The target was an RNA polymerase sigma factor from Bacteroidaceae.

Target sequence: MYNDELIESSKIKWQLFLKGDDDAYAWLYSRYVQQLYQYGCRFTTDTEMVKDCVQDVFVNVYRQKDRYSSPPDNVKIYLMSSLRNSIFNVFNKGNLHDTYISNINYEFDLSVEEKLIETEDETSQKHTVAHLLNTLSPRQREIIYYRFFEGLDYSAICELMGLNYQSAYNLLQRSLSRLREMYGILPFFFLF

Starting binder sequence: MSEGEKRAREIARKAKATDDPAKKREYQRQLQEIMADAQDPDQQGLKPLAFVFYILILLSLPP

Predicted starting complex, target first:
């Protein structure tokens, strides 16, 4: 119920913002700025670039106030998507020749989750599961994060990653298959 | 131990006790539901635990 209450509160605040309530805009900023910063830091260690992109997301939302007809269905997912796009645009400018986001070479950091897994895994396989996440590609780590650590449904994942349902489903299944494949080839001493 | 953690451990125990792949997959679905529902800040350890159990069940299933 915490997530559902925040979704509804955020939509109400967004509606007030569209009607000119700047206190509602400030509420949205306060509620989401740290979450967006933490999310952005998964893509890069350049924390100043992440801060700039987070500010750009909120500045753009305010500047485009008159272009919105209604709140997003999920404000958090909309803001996360906006930040991801802003970060990838910075990556594109650094690469000069690639205008397609799908060709960007990026990172997706799961080191916090790996440490938590190592702490919470009470089986003899604790290092195995955490280590397997390092075998994934950045896109595979990203979708694992959304599905399992953010608890997002496919609709939200599709919005964030710019995928249709079939592509998101296939990417997740390939990610799980990769974990199984890599389990079969890990050195024996990592299994104990 | 929280109620969510107790339930995740119970699901993992039941999954280990069965050889039925359909039952194992149902237990995976229940673990995913726990992860999706664990949005409360005091449940931060629950998602990693449920994920470990999900993967261990995955590894026990045929390809």
């Amino acid at each position: 119920m915490y997530n559902d209450e925040l979704i509804e509160s955020s939509k109400i605040k967004w509606q007030l913002f569209l009607k000119g309530d700047d206190d509602a805009y400030a509420w949205l900023y306060s509620r989401y700025v740290q979450q967006l910063y933490q999310y952005g830091c998964r893509f890069t260690t350049d924390t100043e670039m992440v801060k700039d992109c987070v500010q750009d997301v909120f500045v753009n939302v305010y500047r485009q106030k008159d272009r919105y007809s209604s709140p997003p269905d999920n404000v958090k997912i909309y803001l996360m998507s906006s930040l991801r796009n802003s970060i990838f645009n910075v990556f594109n400018k650094g690469n000069l020749h690639d205008t397609y986001i799908s060709n960007i070479n990026y990172e997706f950091d799961l080191s916090v989750e790996e440490k938590l897994i190592e702490t919470e895994d009470e089986t003899s396989q604790k290092h195995t599961v955490a280590h397997l996440l390092n075998t994934l590609s950045p896109r595979q780590r990203e979708i694992i994060y959304y599905r399992f650590f953010e608890g997002l449904d496919y609709s939200a994942i599709c919005e964030l990653m710019g995928l249709n349902y079939q592509s998101a489903y296939n990417l997740l299944q390939r990610s799980l298959s990769r974990l199984r494949e890599m389990y079969g080839i890990l050195p024996f001493f990592f299994l104990f | 131990m929280s109620e969510g953690e107790k339930r995740a451990r119970e699901i993992a125990r039941k999954a280990k006790a069965t050889d039925d792949p359909a039952k194992k997959r149902e237990y995976q679905r229940q673990l995913q539901e726990i992860m999706a529902d664990a949005q409360d800040p005091d449940q931060q350890g629950l998602k990693p635990l449920a994920f470990v159990f999900y993967i261990l069940i995955l590894l026990s299933l045929p390809p």

All structures and binding outcomes described here were computed rather than measured.

Round 1 made the binder replacements A36Y, G45R, K47Y and L49R. A36 and G45 had grazed the target's G151 and E120, respectively, L49 had rested on E120, and K47 had lain against F149 and hydrogen-bonded to its backbone. Relative to the starting design, which was the first baseline, the variant was predicted to be a poorer binder. No reliable complex emerged, so no single replacement could be blamed.

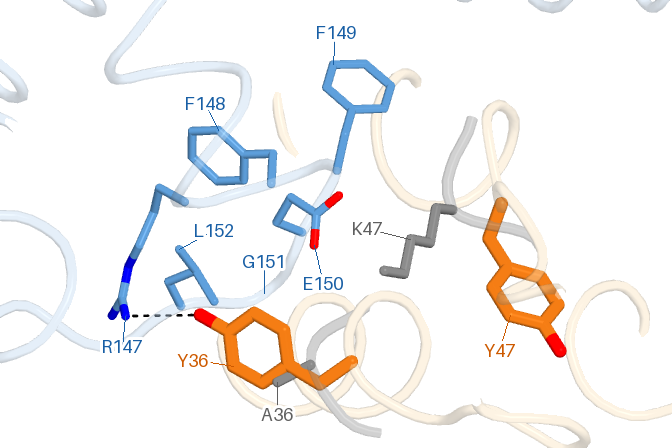
A36Y and K47Y near the target's F149, E150 and G151, with old side chains gray, new ones orange and target residues blue. Each close-up shows one of several predicted models, with close polar atoms joined by dashes; the description keeps to bonds found in a majority of the models.

Round 2 combined M35E, F51L, I55V and L61A. Binder M35 had touched the target's F148, I55 had touched V129, and L61 had made a backbone hydrogen bond to R180. Binder F51 had sat among the target's I117, V129, L133, I144, F148 and F149. With these replacements, the binder was predicted to hold the target less firmly. Its placement became uncertain, perhaps because smaller or charged side chains covered the nonpolar surface less well.

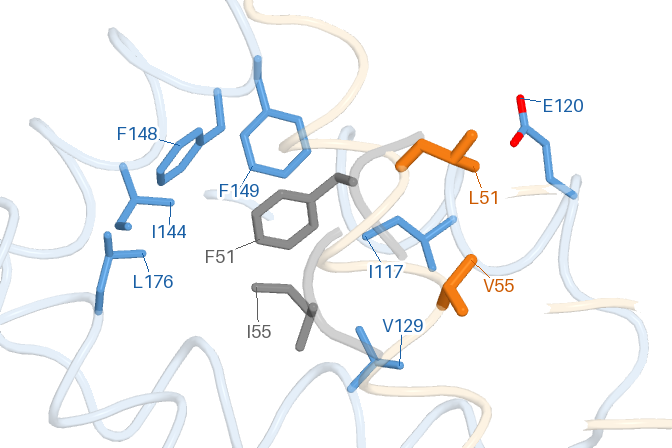
F51L and I55V beside the target's V129, I144, F148 and F149.

Round 3 tested V52A in the binder's third helix, where the valine had pressed against the target's I117 and D121. The calculations suggested that V52A strengthened binding, and it became the baseline. The alanine only brushed the target's V129, but binder L56 gained contact with V129, while binder P48 left the target's I117. The smaller side chain may have let the helix settle into a different position.

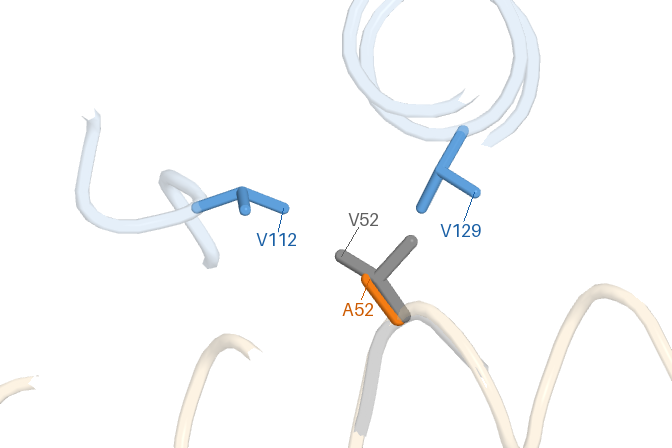
V52A near the target's V112 and V129, with the old binder superimposed on the new pose.

Round 4 introduced K16E, E33Q, L46G and P63I. Binder K16, E33 and L46 had made no lasting contact with the target, and P63 had only skimmed its R180. This form of the binder was predicted to grip the target far less tightly, and it could not be placed reliably. The old contacts did not explain the loss, although glycine at position 46 could have destabilized the third helix.

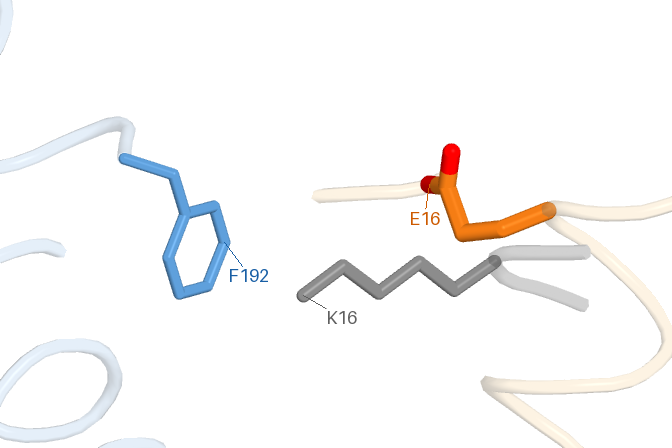
K16E near the target's F192, with the variant overlaid on the earlier design's pose.

Round 5 tested L49W, at a binder position that had no steady contact with the target in the current baseline. Relative to that baseline, L49W made a much poorer binder in the prediction. No dependable arrangement was found. With no contact to lose, the likelier fault was the bulk of tryptophan, which may have crowded the target or the binder itself.

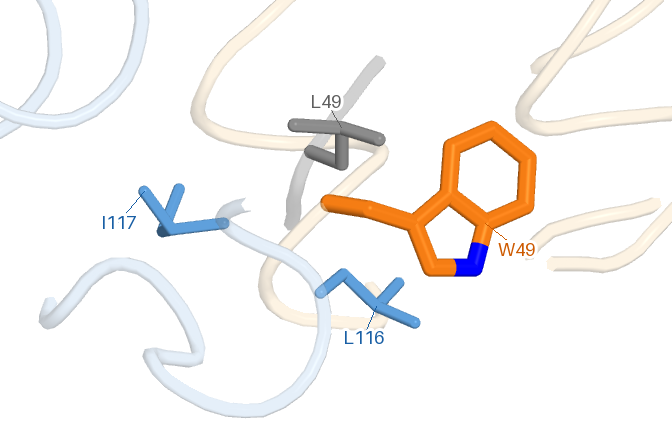
L49W near the target's L116 and I117, with the variant overlaid on the earlier design's pose.

Round 6 brought together R9L, L46W, F51Y and L58Q. Binder R9 had formed a salt bridge with the target's E122, L46 had lacked a regular partner, and F51 had nestled among L133, I144, F148 and F149. Binder L58 had touched the target's L176 and hydrogen-bonded through its backbone to R180. With these changes, the binder was expected to hold the target far less firmly. The complex was unresolved, and either the loss of the charge pair or new polar groups on a greasy surface could have contributed.

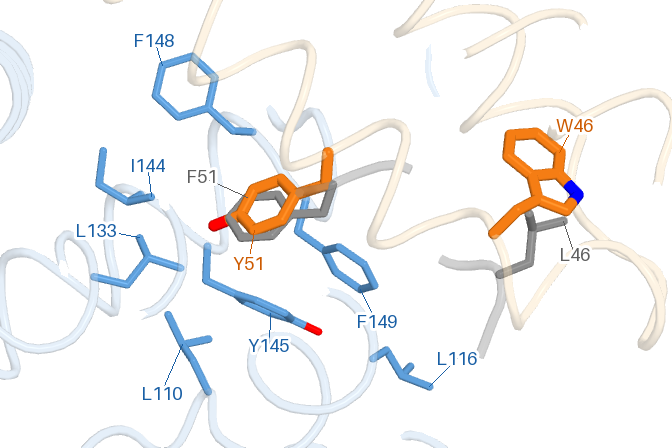
F51Y and L46W with the target's L116, L133, F148 and F149.

Round 7 comprised L46E, K47S, F51I and L59V. Binder L46 had been free of steady contact, K47 had leaned on the target's F149, F51 had occupied its hydrophobic pocket, and L59 had lain against the target's R180 and Y183. The modelling indicated that the set greatly weakened binding. It gave no trustworthy complex, plausibly because every contacting side chain in the set had been made smaller.

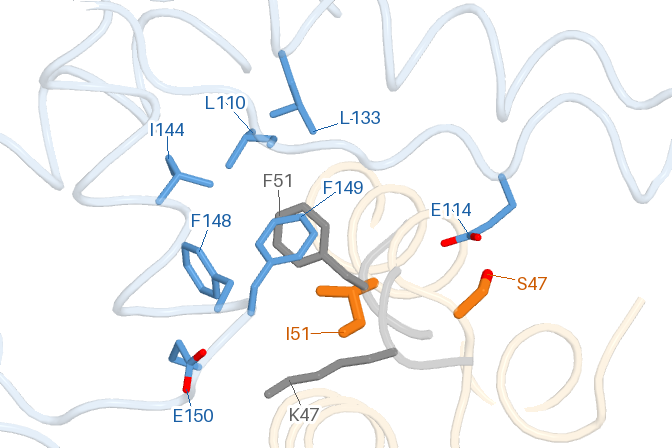
F51I and K47S beside the target's L133, F148, F149 and E150.

Round 8 made G45L, K47M, F53N and Y54G. Binder G45 had grazed the target's L116, K47 and Y54 had rested on the target's F149 and F148, respectively, and F53 had had no consistent partner. The resulting form was computed to grip the target far less tightly, and its position remained undefined. Y54G both removed an aromatic contact and put a flexible residue into a helix, making it a reasonable but unproven suspect.

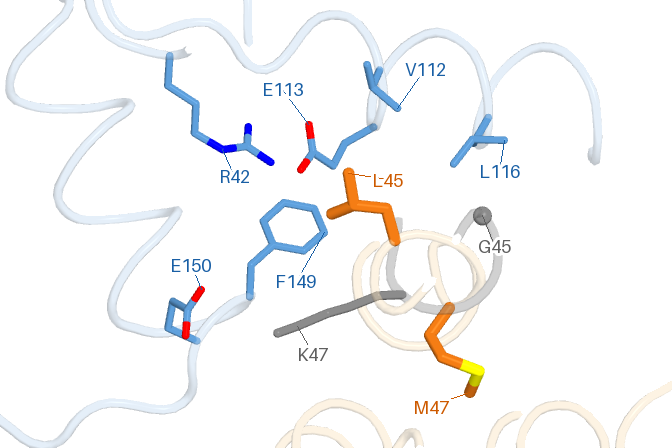
K47M and G45L near the target's L116, F149 and E150.

Round 9 isolated K47M, replacing the binder lysine that lay along the target's F149. Relative to the baseline, K47M was predicted to make a poorer binder. Methionine still touched F149, binder R9 gained a hydrogen bond to the backbone of the target's I117, and binder A52 closed on V129. However, binder F51 lost the target's I144, and binder L58 lost its backbone hydrogen bond to R180. A nonpolar chain was apparently not enough here, and lysine's charge may have suited the target's neighboring E150.

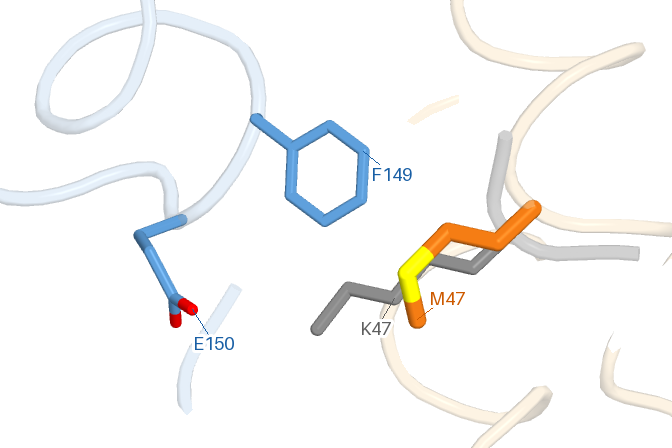
K47M beside the target's F149 and E150.

Round 10 combined E5H, K47F, F51Q and L59K. Binder E5 had made no steady contact, while K47 had touched the target's F149, F51 the pocket around F148, and L59 both R180 and Y183. With these replacements, the modelled binder held the target far less firmly. No credible complex was obtained. Glutamine would be costly to bury in a nonpolar pocket, and lysine at position 59 might have been repelled by the target's R180.

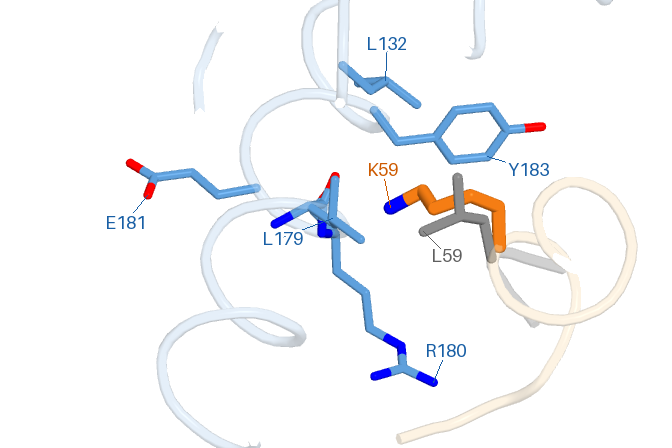
L59K near the target's L179, R180 and Y183, with the variant overlaid on the earlier design's pose.

Round 11 tested I55W, where the binder's isoleucine had sat against the target's V129. The prediction was that I55W sharply weakened binding. The variant found no well-defined seat on the target. A space suited to a compact aliphatic side chain probably could not take the broad, rigid indole ring.

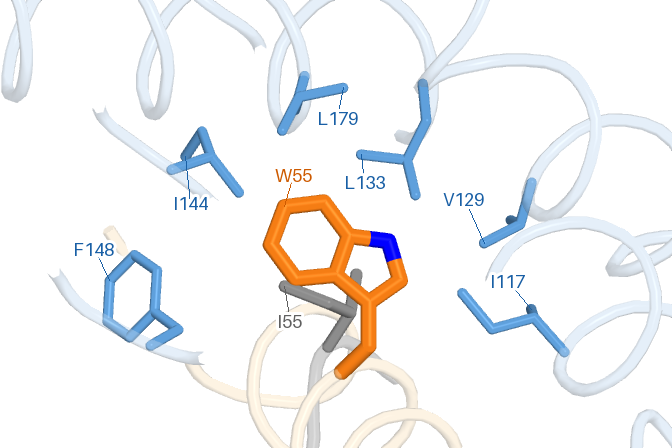
I55W among the target's V129, L133, I144 and F148.

Round 12 examined F51I alone. The binder's phenylalanine had contacted the target's L133, I144, F148 and F149. The F51I form was predicted to grip the target far less tightly, and no convincing complex remained. Since isoleucine is also hydrophobic, the loss pointed to shape: a short side chain branched near the backbone probably could not match the ring's reach or its fit against the target's phenylalanines.

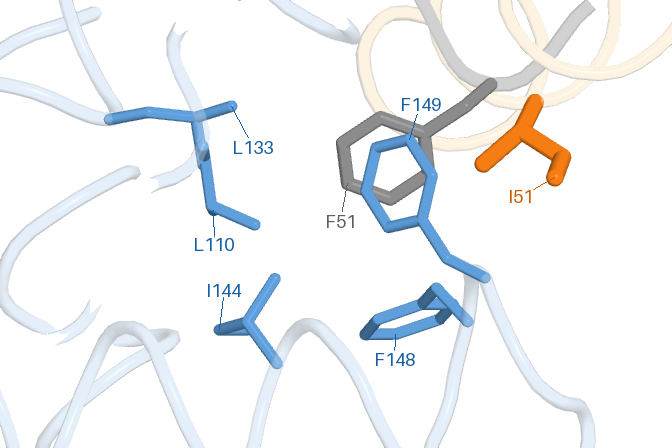
F51I facing the target's L133, I144, F148 and F149.

Round 13 introduced R9Q, F51W, Y54S and I55L. Binder R9 had paired with the target's E122, F51 had filled the same pocket, and Y54 and I55 had met the target's F148 and V129, respectively. Relative to the baseline, the set was predicted to make a much poorer binder. Its docking was uncertain. Tryptophan preserved aromatic character at position 51, but its size could not be judged apart from the other changes.

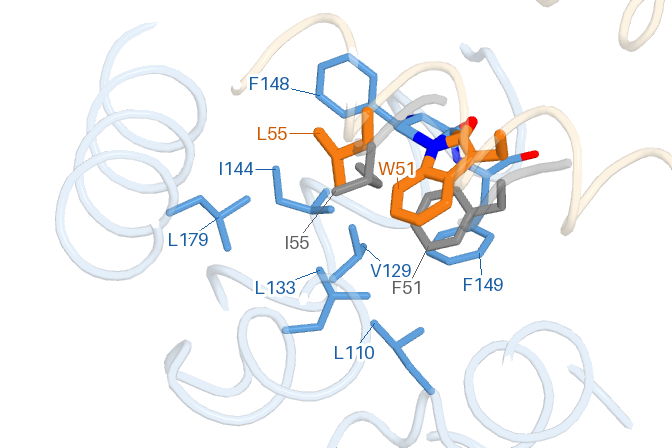
F51W and I55L beside the target's V129, L133, F148 and F149.

Round 14 made E5Y, G45Y, F51M and I55L. Binder E5 had lacked a steady partner and G45 had brushed the target's L116, while F51 and I55 had covered the nonpolar surface from V129 to F149. With these changes, the binder was expected to hold the target much less firmly. The calculation settled on no clear arrangement. Keeping positions 51 and 55 hydrophobic did not suffice, though the new tyrosines could also have interfered.

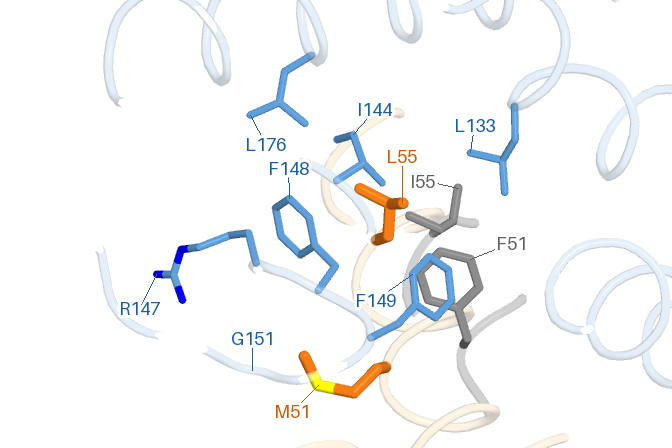
F51M and I55L near the target's L133, I144, F148 and F149.

Round 15 tested P48K in the binder's third helix, where the proline had touched the target's E113. The calculations suggested that P48K greatly strengthened binding, and it joined V52A in the baseline. The lysine lay against the target's V112 and F149 and formed a salt bridge with E114. Binder F51 also gained the target's L110 and V112, and binder R9 hydrogen-bonded to the backbone of I117. Lysine probably suited this site by offering a nonpolar stem to the pocket's rim and a positive tip to an acidic stretch. Removing proline may also have steadied the helix.

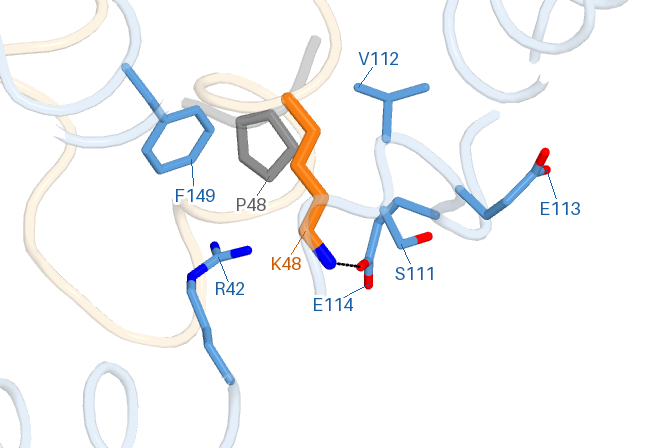
P48K beside the target's V112, E113, E114 and F149.

Round 16 combined D37I, Q44L, K47A and L59W. Binder D37 had grazed the target's Y2, and Q44 its Q38 and F149. Binder K47 had by now added a salt bridge with the target's E150 to its F149 contact, and L59 had rested on L179, R180 and Y183. This form was predicted to grip the target far less tightly, and it had no reliable placement. Losing the salt bridge and crowding position 59 were both plausible causes.

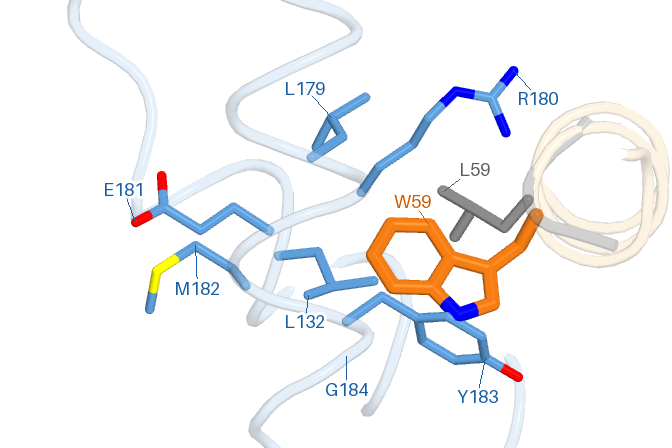
L59W near the target's L179, R180 and Y183, with the variant overlaid on the earlier design's pose.

Round 17 made A22K, Q28L, D37N and A52V. Binder A22 and Q28 had made no steady contact, D37 had skimmed the target's Y2, and A52 had sat against V129. Relative to the baseline, the set was predicted to make a better binder, and all four replacements were carried forward. Binder K22, L28 and N37 had no steady target partners, but V52 met the target's Q125, K126 and V129. Binder E5 gained the target's L116, and binder K16 and L56 reached F192. The restored valine thus had different neighbors from those it had at the start, which could explain its fitting now, although its contribution was not isolated.

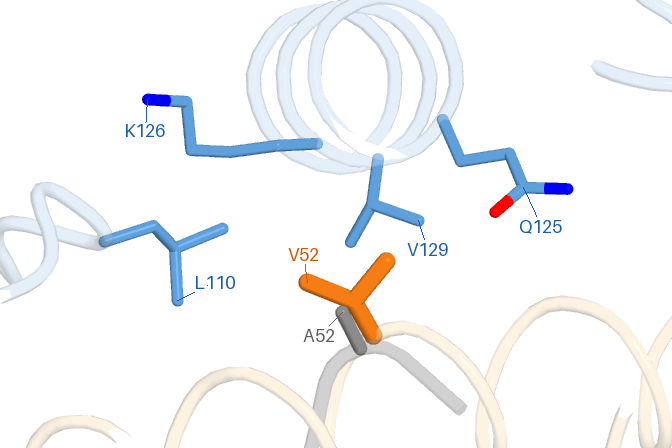
A52V beside the target's Q125, K126 and V129.

Round 18 tested F51L alone, where the binder's ring had contacted the target's L110, L133, F148 and F149. With F51L, the binder was predicted to hold the target less firmly. Leucine kept the target's F148 and F149 and gained F108, but lost L110 and L133. It apparently could not span the pocket as phenylalanine had.

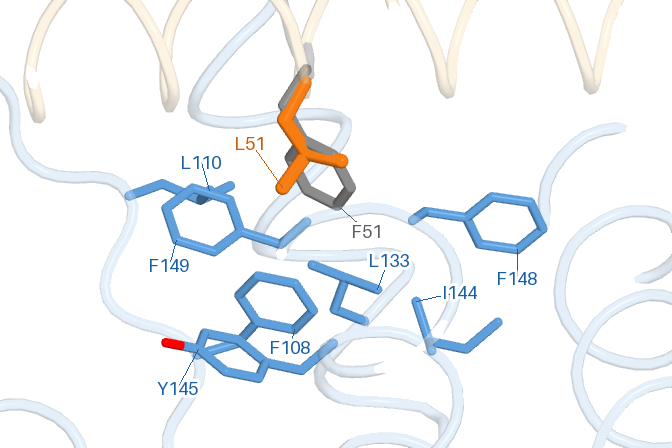
F51L among the target's F108, L110, L133, F148 and F149.

The best design was that of round 17, which had a confidently modelled interface and was predicted to bind far better than the start. It carried A22K, Q28L, D37N and P48K, with position 52 returned to valine.

Final binder sequence: MSEGEKRAREIARKAKATDDPKKKREYLRQLQEIMANAQDPDQQGLKKLAFVFYILILLSLPP

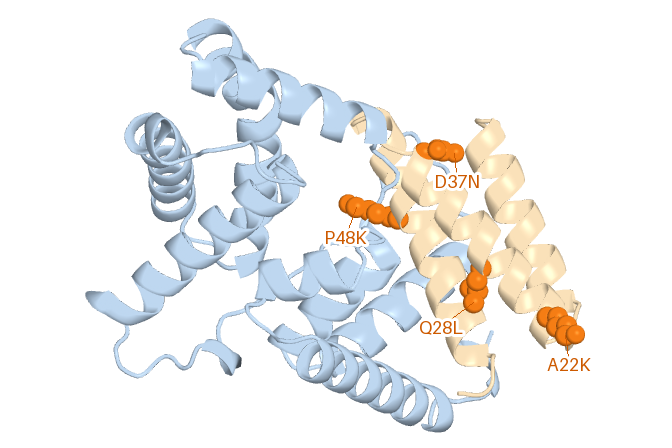
The whole final complex, with the target pale blue, the binder pale orange and side chains that differ from the start as orange spheres.

The predictions favored a binder whose third helix laid closely fitted nonpolar side chains on the target. At its center, they favored phenylalanine at binder position 51, against the target's L110, L133, F148 and F149. Every variant that replaced it fared worse, including the single changes to isoleucine and leucine. Around it, binder V52, I55 and L56 covered the target's V129, binder Y54 and L58 covered F148, and binder L59 lay on L179, R180 and Y183. The backbone at binder positions 58 and 61 hydrogen-bonded to the target's R180. Position 52 called for a small side chain, with alanine or valine apparently preferred according to how the helix sat.

At the edge of this surface, the predictions favored long, positively charged side chains. Binder K47 lay on the target's F149 and paired with E150, and binder R9 paired with E122, although R9 was never changed alone. Lysine at binder position 48 gave the largest predicted gain and kept its contacts with the target's V112 and F149, though its salt bridge to E114 did not persist in the final model.

The predictions argued against tryptophan at binder positions 49 and 55, aliphatic substitutes for F51, and methionine in place of K47. Glycine within the third helix and polar replacements on its nonpolar face also looked unfavorable, but those were tested only alongside other changes.